A protein surface made mostly of helices, with aliphatic side chains lying among glutamates, poses an awkward chemical problem: a binder has to cover the greasy parts without stranding charged or polar groups away from water. The target here is an archaeal PqqD family protein, or possibly one domain of it, and the binder is a nanobody. All the structures and effects below come from a structural model, so they are plausible predictions that no experiment has checked.

Target sequence: MELEKLYKKGNVARAEDGSLLLVNDDKVAYSVNEVVIMIWDVCNGISFKELVNVIASSSGEDTAQLKPALEGLINEMVEAKLIEIR

Starting nanobody: EVQLVESGGGLVQPGGSLRLSCTASGMIFILSEMGWYRQAPGNQRELAATILFPDSTYYADSVKGRFTISRDKNTVYLQMNSLKPEDTAVYYCHLEAIGGLSRPVSYWGQGTQVTVSS

The predicted pose of the binder on its target:
Amino acid sequence: MELEKLYKKGNVARAEDGSLLLVNDDKVAYSVNEVVIMIWDVCNGISFKELVNVIASSSGEDTAQLKPALEGLINEMVEAKLIEIR
Amino acid sequence: EVQLVESGGGLVQPGGSLRLSCTASGMIFILSEMGWYRQAPGNQRELAATILFPDSTYYADSVKGRFTISRDKNTVYLQMNSLKPEDTAVYYCHLEAIGGLSRPVSYWGQGTQVTVSS
């Protein structure tokens, strides 16, 4: 994961009730908030290490505390076909 | 369990200023959106301001230019300047955390009263 690059997949959409969705290429929709969308959106050819650094700089959070949370979320997005590792 | 503790409300004259604060306890604030909603008597609760990171803020048109939201880790602040009587409301701290890809979770404070009157 640390040497590989992360590429976002799918699109942002809104449900009829106004809630935010990420929709993968298989048309499976996931209900998300703006934090998840922001993290997904920065994945455009960056490594996991670069992702952690970007989020840490933006949030002011310690990278040691942030890294396991982001790893868990990225793994879920890969399983959901919302992020591709290349 | 997440708890939100608010402070800073009160009575102020028109044109005055107040600073609200809200501290989140618990471990889920790390990847969260925090903000302030307000509710005047007889009205629906409405968004006033939200913040994801220091550079990602949103303000309702009715408060833009007068209110400033900021965040220091698990504490969010709302600096309210040039207050008007129509800003009188109960202000609620709100936190929306990711609980997983498909499980956003909302938390609300108990509210703090802001009263702007002569």

Numbering runs sequentially along each chain rather than following an antibody scheme. Each step makes one or more replacements in the nanobody and is compared with the template, the best design so far. The first template is the starting nanobody, which the model cannot place on the target with any confidence.

Step 1 changes Ile30 to Ala in CDR1 and Ser102 to Thr in CDR3, and predicted binding is improved. A definite pose appears, with Ala30 against the target's Leu66 and Thr102 against its Tyr30. Threonine's extra methyl could suit an aromatic neighbour, but with no reliable earlier pose, neither replacement can be singled out. This becomes the template.

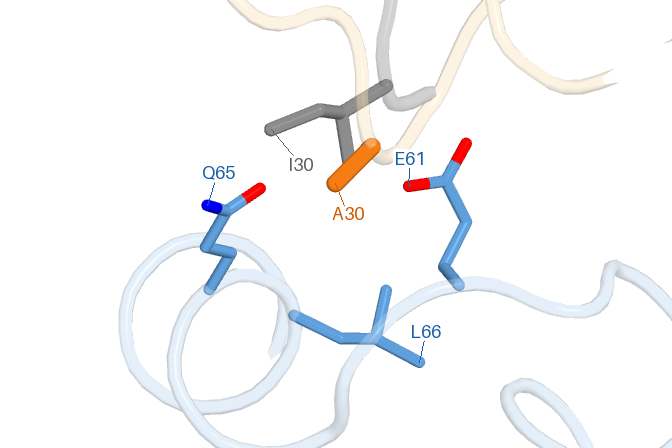
Ile30 to Ala beside the target's Glu61, Gln65 and Leu66, with the old side chain gray, the new one orange and target residues blue. Dashes in these pictures mark polar contacts in a single prediction; the text follows the consensus of the predictions, so the two can differ.

Step 2 changes Glu33 to Ser in CDR1. Predicted binding is reduced, and the template stays. Glu33 sits near the target's Glu34, so removing a repulsion might seem helpful, yet the pose becomes uncertain. The contacts do not explain this.

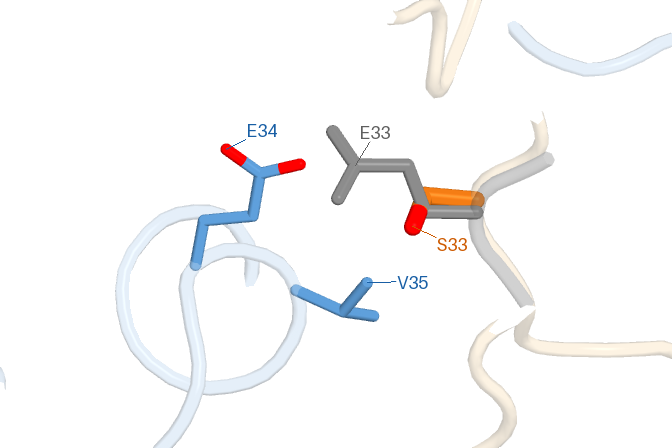
Glu33 to Ser, with the target's Glu34 and Val35.

In step 3, Ile28 to Leu in CDR1 and Gly100 to Arg in CDR3 give reduced predicted binding. In the template, Ile28 rests on the target's Gln65, while Gly100 grazes its Leu73 and Glu76. Arginine could in principle pair with that glutamate, but it also adds bulk and restricts the backbone. No dependable pose remains to show which replacement is at fault, and both are dropped.

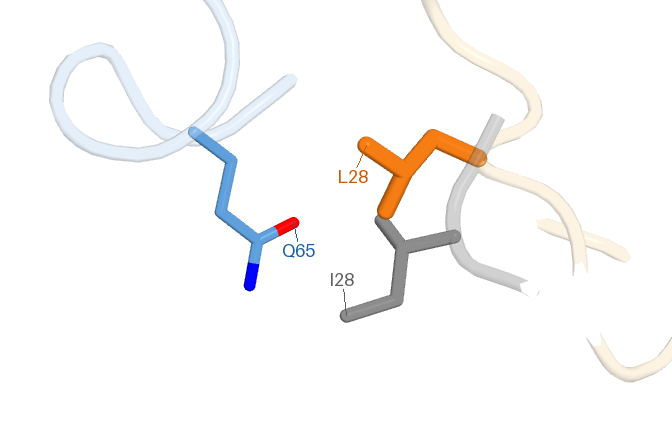
Ile28 to Leu near the target's Gln65, with the variant laid onto the earlier design's pose.

Step 4 combines Leu31 to Ile in CDR1 with Ile98 to Gln and Gly100 to Arg in CDR3. Predicted binding is reduced, so none is kept. Leu31 normally nestles among the target's Ile39, Leu66, Ala69 and Leu70, and Ile98 covers its Val35, Val36 and Leu73. Moving a branch point in one greasy patch and putting an amide in the other could each unsettle the pose, as could the arginine, and the model no longer settles on one.

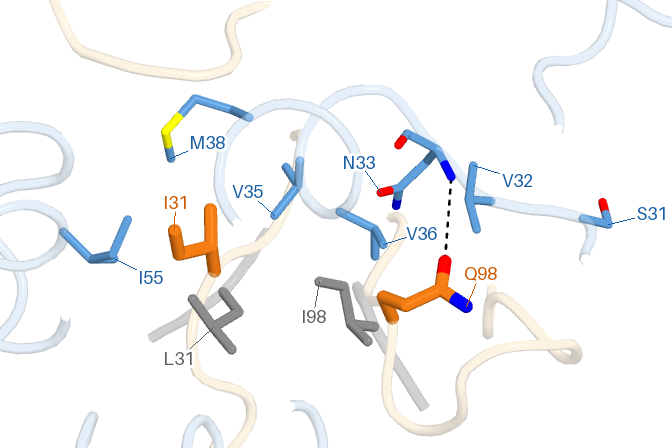
Leu31 to Ile and Ile98 to Gln, with target residues including Val35, Val36, Met38 and Ile55.

Step 5 brings Phe29 to Arg in CDR1 and Ser56 to Met in CDR2, which reduces predicted binding and leaves the template in place. The old residues only brush the target, Phe29 at Glu61 and Ser56 at Met38. Both new side chains look like chemical matches for those partners, but the placement turns unreliable, for reasons these light contacts do not reveal.

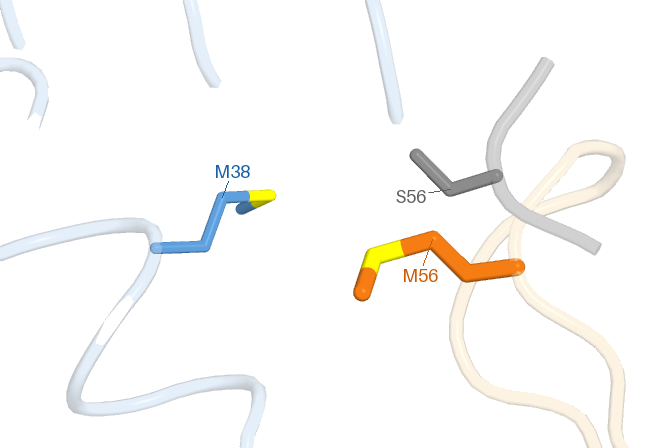
Ser56 to Met beside the target's Met38.

Step 6 changes Leu31 to Ile, Glu33 to Ile and, in CDR3, Leu101 to Pro. Predicted binding is greatly reduced, and the variant, which has no trustworthy pose, is discarded. The template's Leu101 lies against the target's Tyr30, Val32, Glu76, Met77 and Leu82, and its backbone hydrogen bonds to Glu76. Proline has less reach and no amide hydrogen, making it a natural suspect, although the CDR1 replacements may contribute.

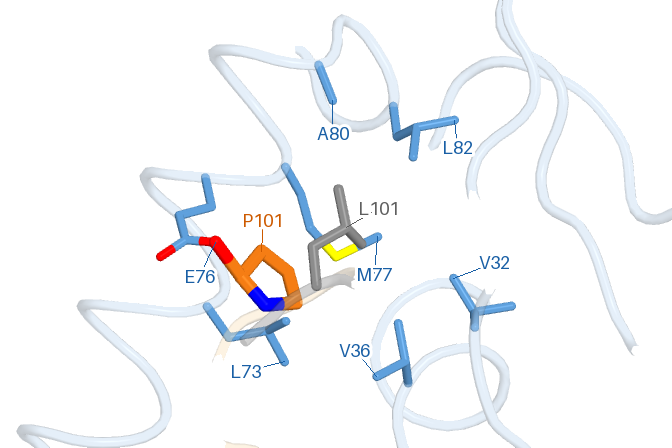
Leu101 to Pro among target residues including Val32, Glu76, Met77 and Leu82.

With Glu96 to Tyr and Gly100 to Ala, both in CDR3, step 7 sharply reduces predicted binding. Glu96 only skims the target's Asn33, and Gly100 its Leu73 and Glu76, yet the pose is lost. Perhaps the loop needs glycine's flexibility or has no room for the ring. Neither idea is tested alone, and the template stands.

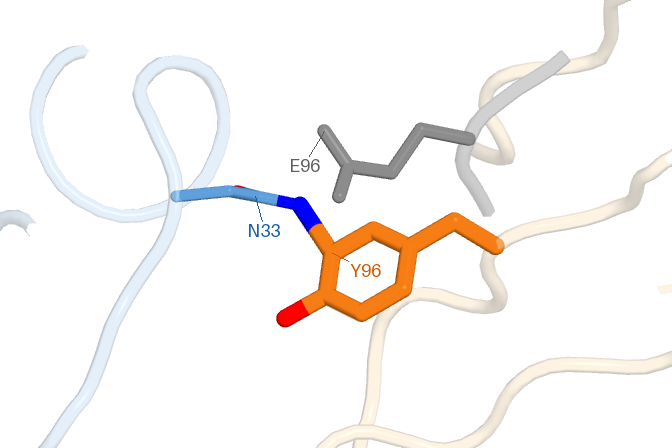
Glu96 to Tyr next to the target's Asn33.

Step 8 makes three CDR3 replacements: Ala97 to Asn, Ile98 to Met and Arg103 to Tyr. Predicted binding is strongly reduced, and they are set aside. Tyrosine cannot reproduce Arg103's salt bridge with the target's Glu76, methionine is floppier than the isoleucine on its Val35, Val36 and Leu73, and asparagine adds bulk where Ala97 just reaches its Asn33. Any of these might account for the uncertain placement.

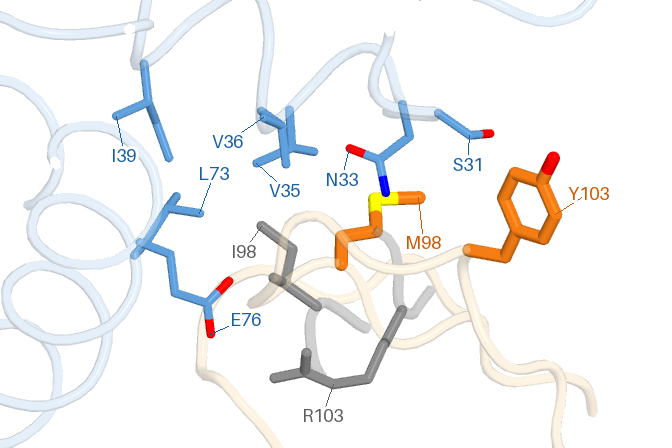
Ile98 to Met and Arg103 to Tyr, with target residues including Val35, Val36, Leu73 and Glu76.

Step 9 changes Tyr58 to Lys in CDR2 and Ile98 to Val, and predicted binding is greatly improved. Tyr58 has no lasting partner, whereas Lys58 forms a salt bridge with the target's Glu34. Val98 keeps isoleucine's contacts with the target's Val35, Val36 and Leu73 using one carbon fewer. Elsewhere, Ile28 gains the target's Glu61 and Leu31 loses its Ile39. The charge pair is an appealing explanation, but it is not isolated. Both replacements enter the template.

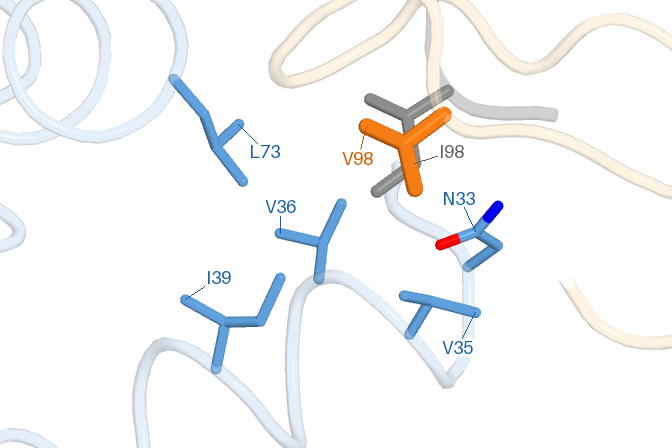
Ile98 to Val, with the target's Asn33, Val35, Val36, Ile39 and Leu73.

Step 10 changes Pro54 to Val in CDR2 and Pro104 to Ser in CDR3. Predicted binding is improved, and both are carried forward. Val54 touches the target's Ser58 as lightly as proline does, and Ser104 gives up a faint contact with its Asn33. Val98 gains that asparagine but loses the target's Leu73, while Leu52 leaves the target's Val35 and Leu101's side chain eases off its Glu76. These contacts hardly explain a gain; removing prolines may let the loops settle differently.

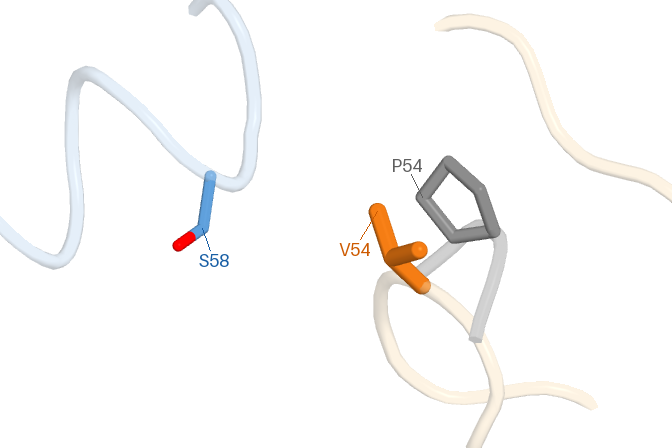
Pro54 to Val beside the target's Ser58.

After Glu33 to Asp and Lys58 to Ser in step 11, predicted binding is essentially unchanged, so the template is retained. Asp33 hydrogen bonds to the target's Asn33, where the longer glutamate sits near the like charge of its Glu34. Lys58, only marginally in touch with Glu34 in this template, gives way to a serine with no steady partner. Either both effects are small or they cancel.

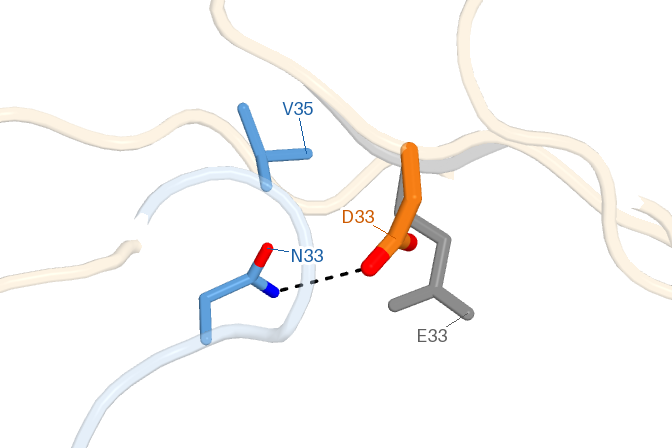
Glu33 to Asp, with the target's Asn33 and Val35.

Step 12 is Ser32 to Asn in CDR1, which improves predicted binding and joins the template. Both side chains merely graze the target's Val35, so the benefit is probably indirect, perhaps through loop shape. Leu31 regains the target's Ile39, Leu52 regains its Val35, and Val54 settles against its Ser58, while Ile28 and Phe29 leave its Glu61.

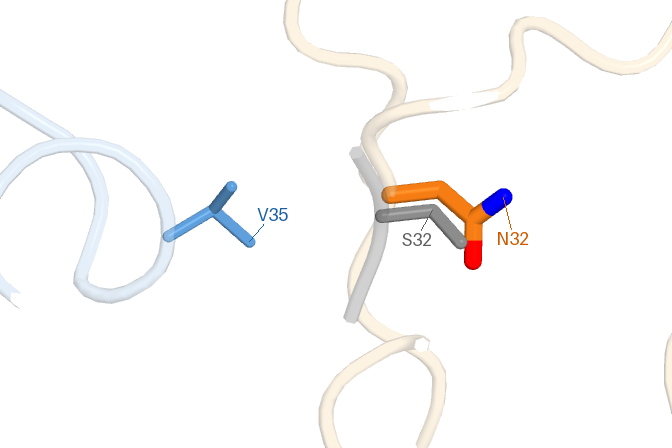
Ser32 to Asn near the target's Val35.

Step 13, Lys58 to Glu with Val98 to Ile, leaves predicted binding about the same and is not adopted. The lysine's salt bridge with the target's Glu34, present in this template, becomes a like-charge encounter. Ile98 meets the target's Asn33 and Val35 just as valine does, and Leu31 gains its Leu70. Tolerating a charge reversal suggests that the salt bridge is not essential, though the other changes could be compensating.

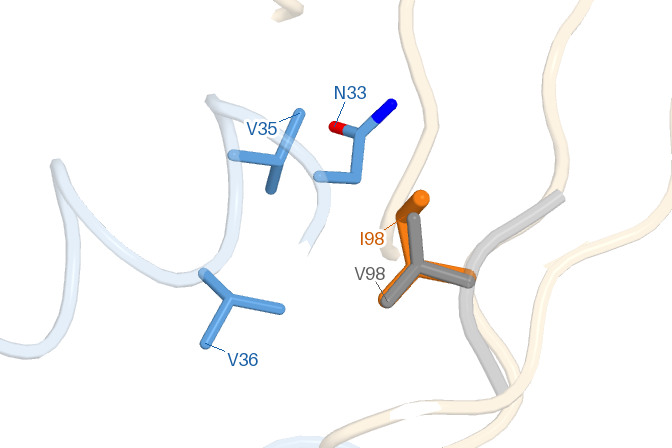
Val98 to Ile, with the target's Asn33, Val35 and Val36.

Step 14 pairs Glu33 to Asp with Leu101 to Phe. Predicted binding is greatly reduced, and the template holds. Either acid at position 33 now hydrogen bonds to the target's Asn33. Phe101 keeps leucine's partners and backbone hydrogen bond while adding side-chain contact with the target's Val36, Glu76 and Ala80. Since Asp33 is tolerated in step 11, the ring is the likelier cause: touching more residues may mean crowding the pocket.

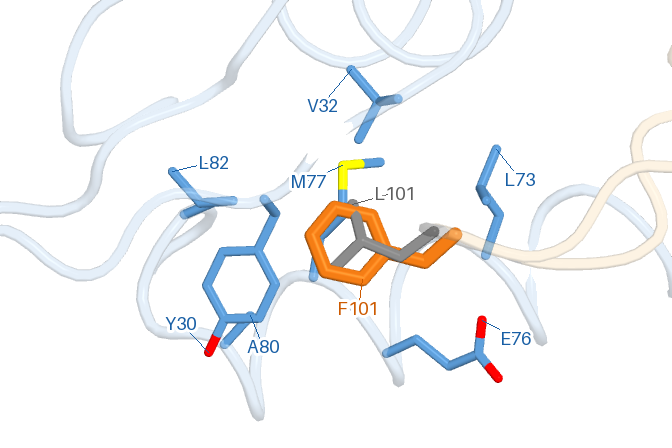
Leu101 to Phe among target residues including Tyr30, Val32, Glu76, Met77, Ala80 and Leu82.

In step 15, Leu101 to Ile and Thr102 to Tyr reduce predicted binding and are not kept. Ile101 preserves the backbone hydrogen bond and lies against the target's Tyr30, Glu76 and Met77, but misses its Val32 and Leu82. Tyr102 meets the target's Tyr30 as threonine does, and Leu31 gains its Leu70. Branching nearer the backbone plausibly leaves the pocket underfilled, though the tyrosine may share responsibility.

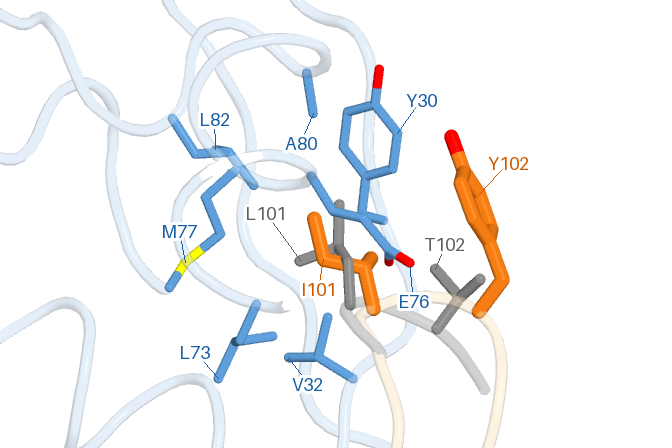
Leu101 to Ile and Thr102 to Tyr, with target residues including Tyr30, Val32, Met77 and Leu82.

Step 16 changes Ala30 to Ile, Glu33 to Ser and, in CDR2, Asp55 to Gly. Predicted binding is improved, and all three are kept. Where Ala30 now only brushes the target's Glu61 and Gln65, Ile30 lies against both and against its Leu66. Ser33 maintains the hydrogen bond to the target's Asn33, and neither Asp55 nor Gly55 has a steady partner. Glu96 gains contact with the target's Asn33, and Val54 loses its Ser59. Fuller packing and two fewer carboxylates near an acidic surface could both help. Ile30 is removed in step 1 and Ser33 fares poorly in step 2, so their value probably depends on the surrounding sequence.

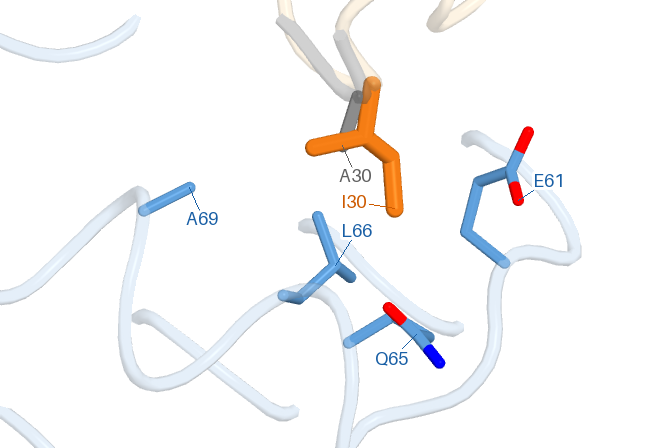
Ala30 to Ile, with the target's Glu61, Gln65, Leu66 and Ala69.

That template is the best design overall, with a confidently modelled interface and predicted binding greatly improved over the start.

Final nanobody: EVQLVESGGGLVQPGGSLRLSCTASGMIFILNSMGWYRQAPGNQRELAATILFVGSTKYADSVKGRFTISRDKNTVYLQMNSLKPEDTAVYYCHLEAVGGLTRSVSYWGQGTQVTVSS

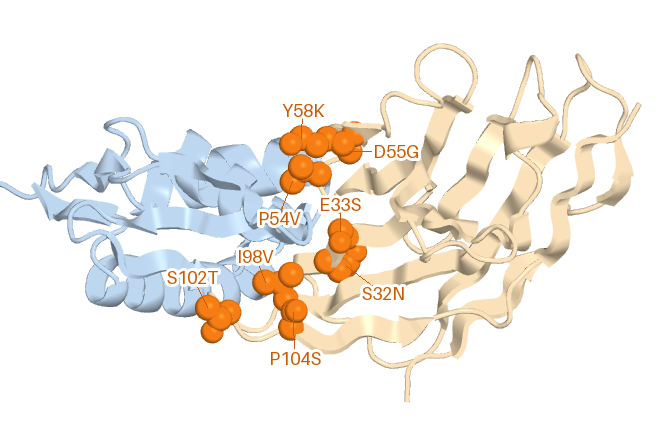
The final complex, with the target pale blue, the nanobody pale orange and side chains that differ from the start as orange spheres.

For this target, the predictions favor well-fitted hydrophobic side chains on all three loops. In CDR1, Ile30 covers the target's Glu61, Gln65 and Leu66, and Leu31 its Ile39, Ala69 and Leu70. In CDR2, Leu52, Phe53 and Val54 gather around the target's Met38, with Phe53 also reaching its Val35, Ile55 and Ser59. In CDR3, position 98 suits valine or isoleucine over the target's Val35, and Thr102 rests on its Tyr30. Position 101 favors leucine, which fills the pocket of the target's Tyr30, Val32, Met77 and Leu82 while its backbone bonds to Glu76.

Polar groups complete the modelled interface. The nanobody's Ser33 and Glu96 hydrogen bond to the target's Asn33, and framework Lys73 pairs with its Glu61. Lys58 beside the target's Glu34 is reasonable but appears negotiable. The predictions argue against proline, phenylalanine or isoleucine at nanobody position 101, isoleucine at 31, glutamine or methionine at 98, and arginine or alanine in place of Gly100. Each of those is seen only alongside other replacements, so treat them as cautions rather than rules.